# Editing a nanobody against a helix-turn-helix regulator

The target is a helix-turn-helix transcriptional regulator from Microbacterium.

Target sequence: MTTESTHSTLAGGDHIDGRHESDLPDLLTIDELSNYLQVSKQTIYYWQKIGTGPKPFKLGKHLRWNKQSVLDWLHELEVA

Starting nanobody (the binder), numbered sequentially along its chain: QVQLQESGGGLVQAGGSLRLSCAASGNNFRPLLMGWYRQAPGKERELVASIFNNVYIRYADSVKGRFTISRDNAKNTVYLQMNSLKPEDTAVYYCAAIVDDLFEGTGLGGPLKYYWGQGTQVTVSS

Predicted complex (target, then binder):
């Protein structure tokens, strides 16, 4: 990450402001995803139940999300 | 049911600025993604800018550095500040929202629904 434009709230296409998620790994827990999207965990689980929302995978007994899967889902909302 | 109302369009000289607003109203809803799209005559509708809550912002390449999207979640309103306008920005600008219909009494999210405004004309004269 080398550009100053990535720190502007006005710039940065599919990139979020680094104040909150700049150092997150490529995998998100339910807590991290809830915080990233600013929606409740219960809402995210409900989306999974009805077949919408970011696509998860299982890592052991827990659900996880790839960062790219979250971004892909956000992009799908934009191009509806 | 949610309704979106755009305002702020009009005629402006090249190099000028306009600020669009779009207010969402309705019962038991939470806008998640709000955005601006535009359609020029003879062209397909294209994304201009979108904002998911206050954490994820995208811009079309053609407007980066000139347009700024922001929102006021208390008012369910999204704004588009358009600076350094060009004749090529002439289009009908539509507000859109992806809305989480809240289940009454729980605050839990529901199915996502897509809503469009009626559009506001922006005309940039040379």

All structures here are computed, as is every verdict on whether an edit helps, harms or preserves binding; nothing is measured.

## CDR2, CDR3 and the target's helices

Design 1. The parent, meaning the best design so far, is the starting nanobody. What happens with the CDR2 edits Ser50 to Thr and Phe52 to Leu?

Result: Predicted affinity is about the same, so the parent stays. Thr50 keeps the hydrogen bond to target Glu78 and also presses against it. Phe52 lies against target Leu37, Trp73, Leu74 and Leu77, whereas the smaller leucine reaches only Leu37. The binder shifts, and new hydrogen bonds elsewhere may offset the loss.

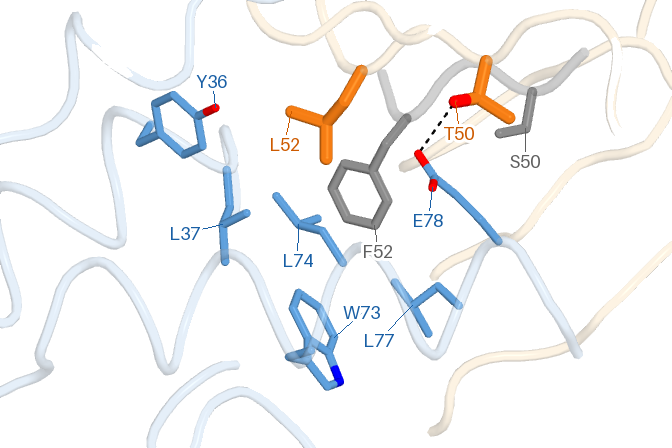
Phe52 to Leu and Ser50 to Thr near target Leu37, Trp73 and Glu78, with old side chains gray, new ones orange and target residues blue. These views use one predicted model apiece and draw its polar contacts as dashes; the text counts only contacts that most of the models share.

Design 2. Does Gly110 to Thr, in CDR3, alter the prediction?

Result: Computed binding holds steady, and the edit is set aside. Glycine only grazes target Tyr46 and Trp47, and threonine only grazes Trp47, so the added side chain finds little to grip.

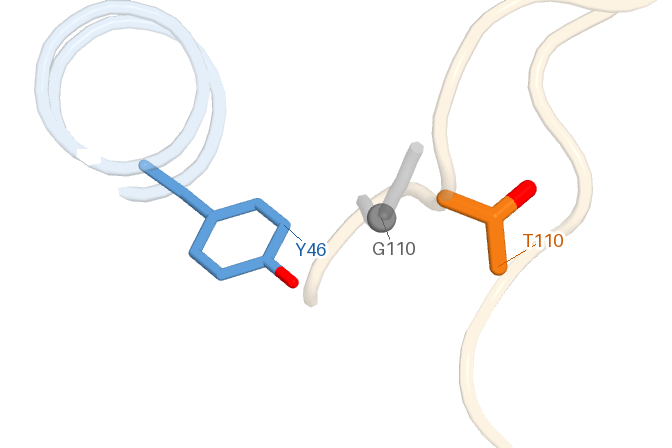
Gly110 to Thr beside target Tyr46.

## Position 56 and the surrounding loops

Design 3. How does Tyr56 to Arg, in CDR2, fare?

Result: It outperforms the parent in silico and replaces it. Tyrosine rests on target Leu74. Arginine keeps that contact, lies along target Glu78 and forms a salt bridge with it. A long side chain with a positive tip probably suits this spot, where a hydrophobic residue adjoins an acidic one. Binder Leu33 also gains contact with target Leu77, while binder Ser50 loses its hydrogen bond to Glu78.

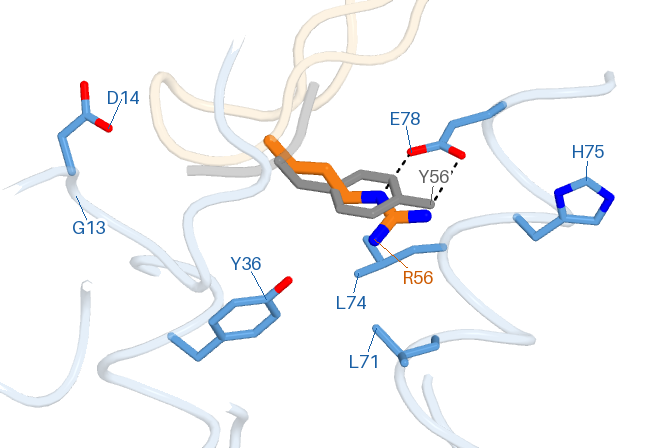
Tyr56 to Arg near target Leu74, His75 and Glu78.

Design 4. What does Arg56 to Lys do?

Result: Predicted affinity is lower, and arginine stays. Lysine preserves the contact with target Leu74 and the salt bridge to Glu78, but no longer packs against that glutamate. Charge alone seems insufficient: arginine's broad, flat guanidinium group may cover the surface better.

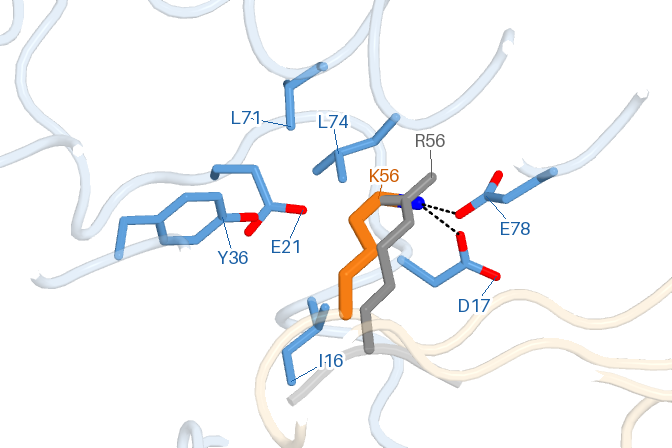
Arg56 to Lys among target Glu21, Leu74 and Glu78.

Design 5. What follows from Arg56 to Thr, together with Ile98 to Leu and Gly109 to Ser in CDR3?

Result: The design is level with the parent in silico and is not kept. Thr56 gives up target Leu74 and Glu78, merely brushing Arg19. Leu98 meets target Leu77 as isoleucine does, and Ser109 gains contact with target Thr43. The binder repositions, with its Arg30 and Ser50 hydrogen bonding to target Thr43 and Glu78, respectively. These gains may compensate for the missing arginine.

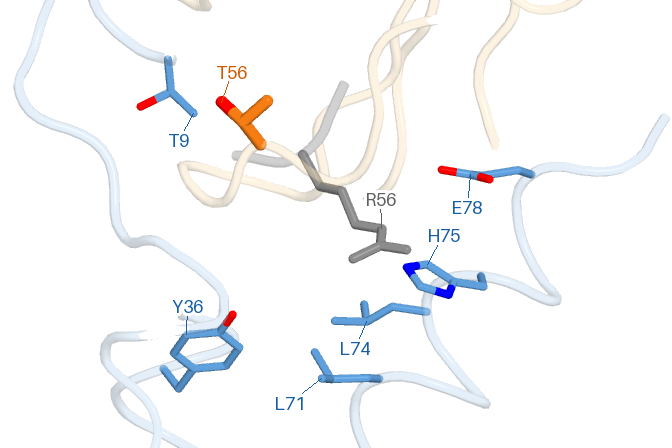
Arg56 to Thr near target Tyr36, Leu74 and Glu78.

Design 6. How do Ser50 to Pro in CDR2 and Leu112 to Ile in CDR3 affect the complex?

Result: Computed binding goes down sharply, and the pair is rejected. In the parent, Ser50 only skims target Glu78, while Leu112 leans on target Trp47. The variant cannot be placed reliably on the target, so contacts offer no explanation. Proline could distort the backbone, or isoleucine could fit poorly.

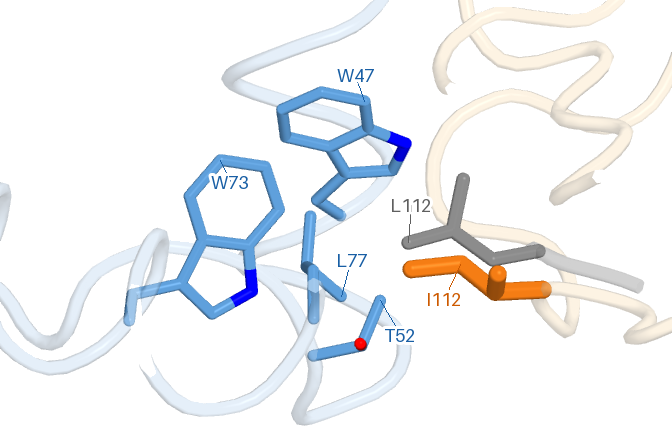
Leu112 to Ile near target Trp47, Trp73 and Leu77, with the variant overlaid on the parent's pose.

Design 7. What about Phe52 to Leu combined with Arg56 to Asn?

Result: This design underperforms in silico and is dropped. In a shifted pose, Leu52 touches target Tyr36, Leu37 and Leu74 but misses Trp73 and Leu77, which phenylalanine reaches. Short, neutral Asn56 trades target Leu74 and the Glu78 salt bridge for contact with Tyr36. Either loss could contribute.

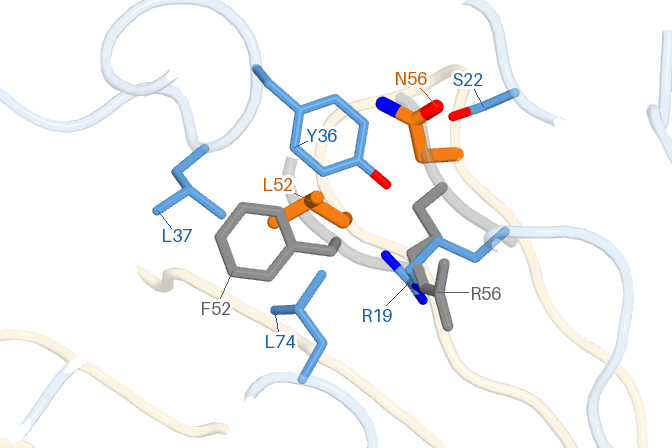
Arg56 to Asn and Phe52 to Leu near target Tyr36, Leu37 and Leu74, with the parent overlaid on the new pose.

Design 8. Where does Arg56 to Phe lead, alongside the CDR3 edits Thr106 to Ser and Gly110 to Pro?

Result: Predicted affinity falls, so the parent remains. The binder moves, and Phe56 settles against target Glu21, Tyr36 and Leu74, with no charge to pair with Glu78. Position 106 has no lasting target contact before or after, and Pro110 loses glycine's faint touch on target Tyr46 and Trp47. The missing salt bridge is a plausible cost, though proline may also constrain the loop.

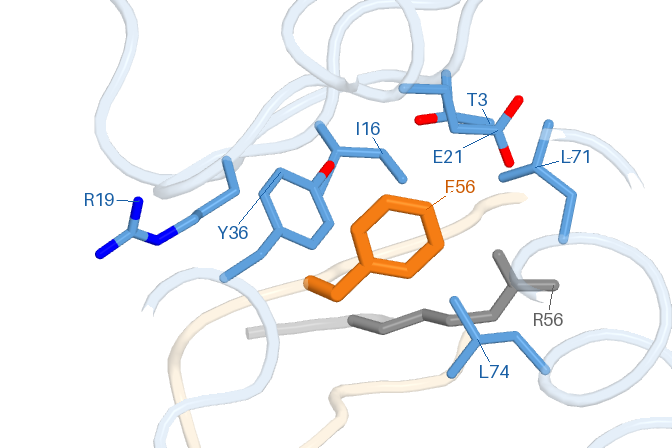
Arg56 to Phe near target Glu21, Tyr36 and Leu74.

Design 9. And Arg56 to Phe with Phe103 to Thr and Gly105 to Pro, both in CDR3?

Result: Computed binding goes down, and none of the edits is kept. Phe56 loses the salt bridge but nestles among target Glu21, Leu24, Tyr36, Leu37, Leu71 and Leu74. Positions 103 and 105 make no steady target contact in either form, though they could influence loop shape. Broader packing does not guarantee a better prediction.

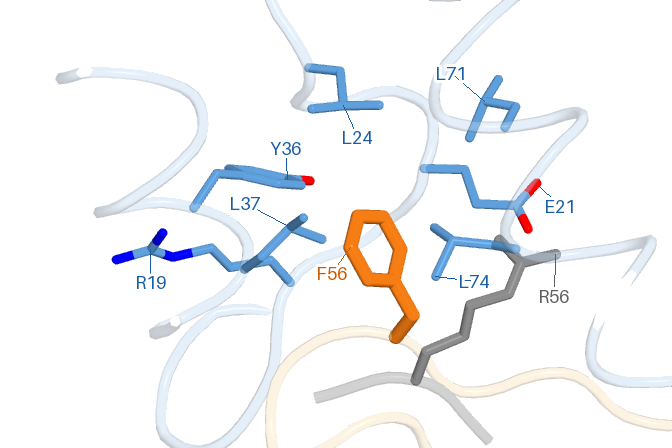
Arg56 to Phe among target Leu24, Tyr36, Leu37, Leu71 and Leu74.

## CDR3 and the target's Ser40 to Trp47 stretch

Design 10. What is the effect of Leu108 to Glu in CDR3?

Result: Predicted affinity is essentially unchanged, and leucine stays. Leu108 has no steady partner in this parent, whereas glutamate hydrogen bonds to target Ser40 and Thr43 and touches Gln42. The new bonds may only repay the cost of drawing a charged group out of water.

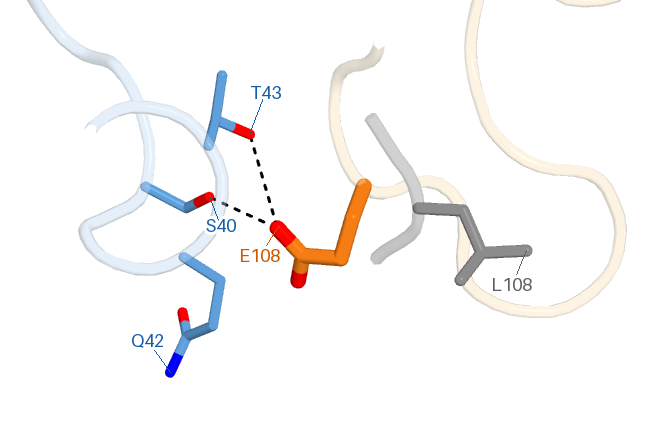
Leu108 to Glu beside target Ser40, Gln42 and Thr43.

Design 11. How does Phe52 to Ile perform with the CDR3 edits Asp100 to Tyr and Tyr114 to His?

Result: It outperforms the parent in silico by a wide margin, and all three edits carry forward. Asp100 hardly reaches target Thr43 and Trp47, but tyrosine's ring lies against both. Ile52 keeps target Leu74 and adds Glu78, releasing Leu37, Trp73 and Leu77. His114 has a weaker hold on target Ala80 than tyrosine does.

As the pose adjusts, binder Leu32 moves from target Trp47 to Trp73 and Leu77, and the backbone of binder Gly110 hydrogen bonds to Trp47. Aromatic packing at position 100 is an appealing explanation, but the edits cannot be credited separately.

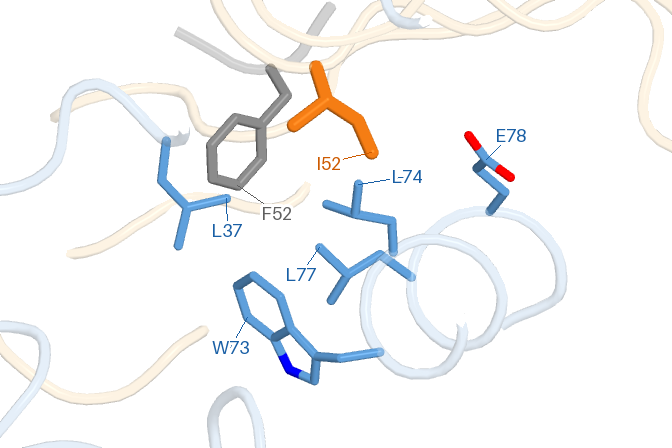
Phe52 to Ile near target Leu37, Trp73, Leu74, Leu77 and Glu78.

## The CDR loops across both target surfaces

Design 12. What comes of Val55 to Asp and Arg56 to Trp in CDR2, plus Gly109 to Tyr in CDR3?

Result: Predicted affinity is much lower, and the design is discarded. Asp55 exchanges valine's packing on target Tyr36 for a backbone hydrogen bond with Arg19. In this parent, Arg56 forms salt bridges with target Glu21 and Glu78. Tryptophan forfeits them and spreads over target Tyr36 and the Arg19 to Leu24 region. Tyr109 loses glycine's backbone hydrogen bond to target Thr43 and gains only glancing contacts. The binder shifts, perhaps to accommodate the bulky rings.

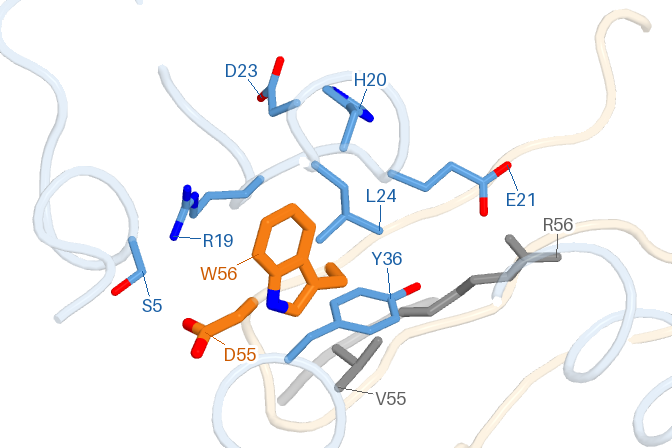
Arg56 to Trp and Val55 to Asp near target Arg19, Glu21, Leu24 and Tyr36.

Design 13. How do the CDR2 edits Ile51 to Phe and Arg56 to Gln compare with the parent?

Result: They underperform in silico and are left behind. Ile51 has no steady target contact, and phenylalanine just brushes target Thr9. Gln56 hydrogen bonds to target Glu78 but loses the salt bridges and the packing on Glu21 and Leu74. A neutral amide is probably an incomplete substitute for arginine.

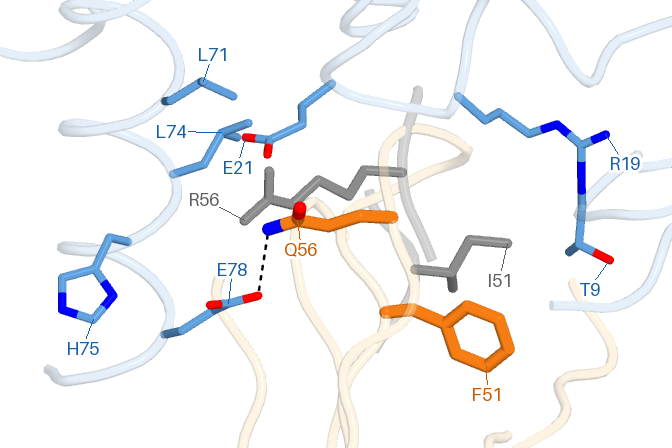
Arg56 to Gln and Ile51 to Phe with target Thr9, Glu21, Leu74 and Glu78.

Design 14. What happens with Leu33 to Thr in CDR1 and Gly109 to Thr in CDR3?

Result: Computed binding drops steeply, so the parent stands. Leu33 sits against target Leu77 and Glu78, while the shorter threonine scarcely reaches Leu77. Thr109 meets target Tyr46 but loses the backbone hydrogen bond to Thr43. The pose shifts, and binder Leu108, Gly110 and Pro111 lose their hold on target Gln42, Trp47 and Tyr46, respectively. Lost hydrophobic cover and a displaced CDR3 could both matter.

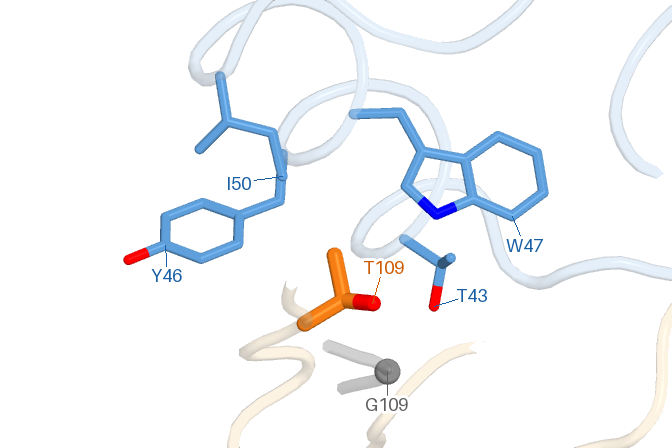
Gly109 to Thr near target Thr43, Tyr46, Trp47 and Ile50.

Design 15. What does Arg56 to Tyr do when paired with Leu108 to Gly?

Result: Predicted affinity is lower, and neither edit is retained. Tyr56 keeps target Leu74 but cannot form the salt bridges with Glu21 and Glu78. Gly108 replaces leucine's packing on target Gln42 with a backbone hydrogen bond. Position 56 is the likelier cause, since tyrosine also trails arginine when tested alone in design 3.

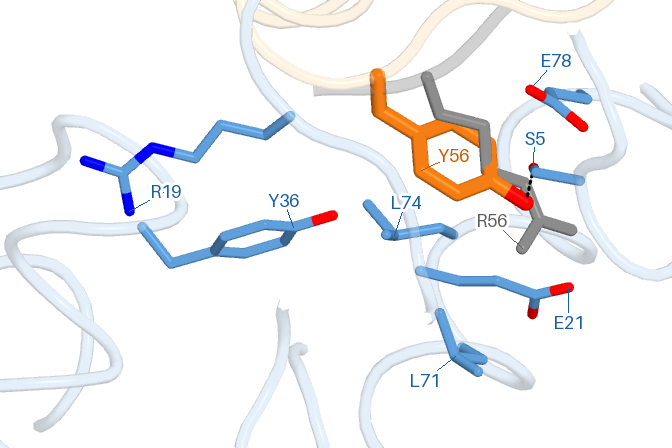
Arg56 to Tyr among target Glu21, Tyr36, Leu74 and Glu78.

Design 16. How do Ile57 to Glu in CDR2 and Ile98 to Phe in CDR3 fare?

Result: Computed binding goes up, making this the new parent. Ile57 only grazes target Gly12 and Gly13, and glutamate has no steady target contact. Phe98 keeps isoleucine's contact with target Leu77 and extends to Ala80, while binder Leu112 gains target Trp73. The larger ring may fill this hydrophobic patch better, although its effect is not separated from that of Glu57.

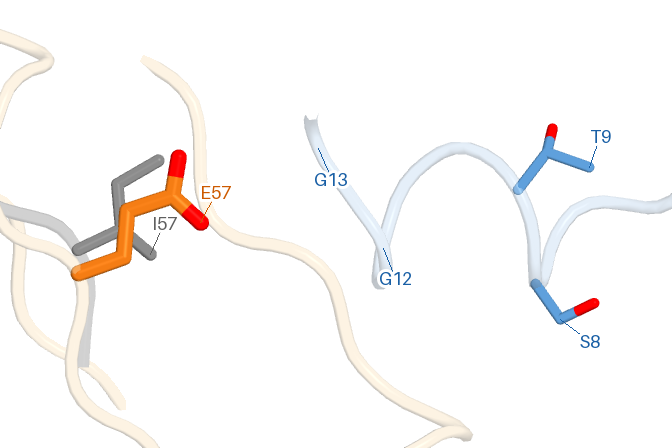
Ile57 to Glu near target Ser8, Thr9, Gly12 and Gly13.

Design 17. What is the outcome of Arg56 to Tyr, Tyr100 to Thr and Leu108 to Gly together?

Result: The design underperforms badly in silico and is rejected. Tyr56 lies against target Tyr36 and Leu71, giving up Leu74 and the salt bridges. Tyr100 covers target Val39, Thr43 and Trp47, whereas threonine only skims the latter two. Gly108 loses the packing on target Gln42. Weakening CDR2 and CDR3 at once may explain the size of the fall.

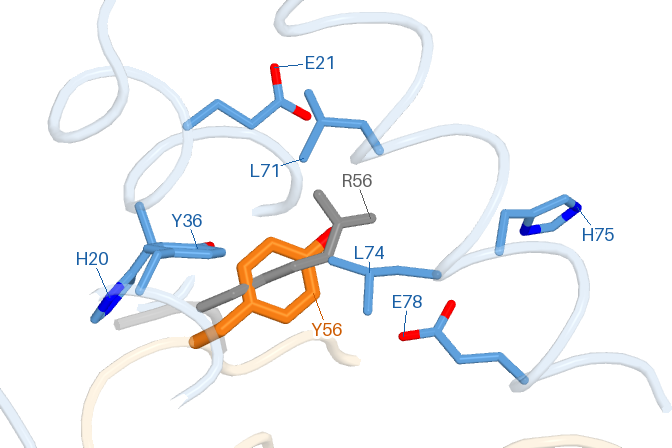
Arg56 to Tyr near target Glu21, Tyr36, Leu71 and Glu78.

Design 18. What does Leu108 to Gly do by itself?

Result: Computed binding is about level, and the parent stays. Leucine's packing on target Gln42 gives way to faint contacts with Ser40, Gln42 and Thr43, and binder Pro111 loses target Ile50. This side chain appears dispensable, which points to positions 56 and 100 as the main costs in design 17.

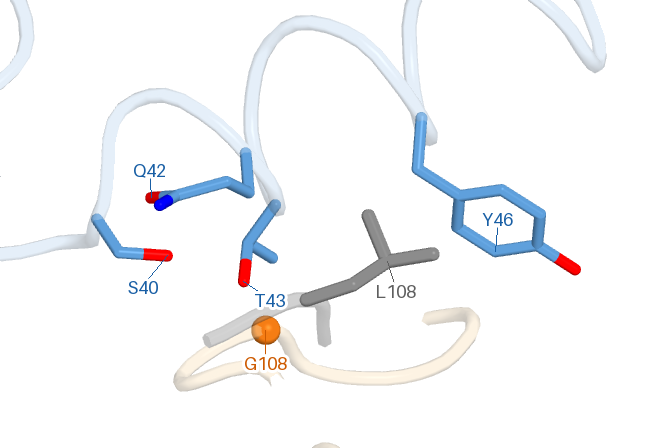
Leu108 to Gly beside target Ser40, Gln42, Thr43 and Tyr46.

## What this target wants from a binder

Design 16 is the best overall, with a confidently modelled interface and far higher predicted affinity than the start. It carries Phe52 to Ile, Tyr56 to Arg, Ile57 to Glu, Ile98 to Phe, Asp100 to Tyr and Tyr114 to His.

Final sequence: QVQLQESGGGLVQAGGSLRLSCAASGNNFRPLLMGWYRQAPGKERELVASIINNVRERYADSVKGRFTISRDNAKNTVYLQMNSLKPEDTAVYYCAAFVYDLFEGTGLGGPLKHYWGQGTQVTVSS

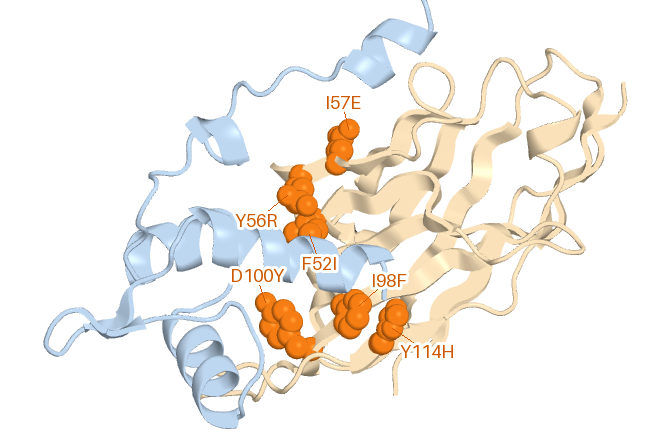
The whole final complex, with the target pale blue, the binder pale orange and side chains that differ from the start as orange spheres.

The predictions favor arginine at binder position 56, where it pairs with target Glu21 and Glu78 and lies on Leu74. This is the clearest preference, since tyrosine and lysine each do worse as single differences. Binder Arg58 and framework Tyr37 also engage Glu78.

They also favor hydrophobic cover for target Trp73, Leu74 and Leu77, supplied by binder Leu32, Leu33, Ile52, Phe98 and Leu112, and an aromatic ring at binder position 100 against target Val39, Thr43 and Trp47. This evidence is less direct, because it comes from combined edits and modelled contacts.

In CDR3, the favored design keeps Gly107, Gly109 and Gly110, whose backbones hydrogen bond to target Ser40, Thr43 and Trp47. Position 108 tolerates leucine, glutamate or glycine.

The predictions argue against replacing Arg56, even with a ring that touches more of the target; threonine only breaks even, alongside other edits. They also caution against shrinking Leu33 or Tyr100, placing threonine or tyrosine at position 109, and combining Pro50 with Ile112, although each of these is tested only in combination.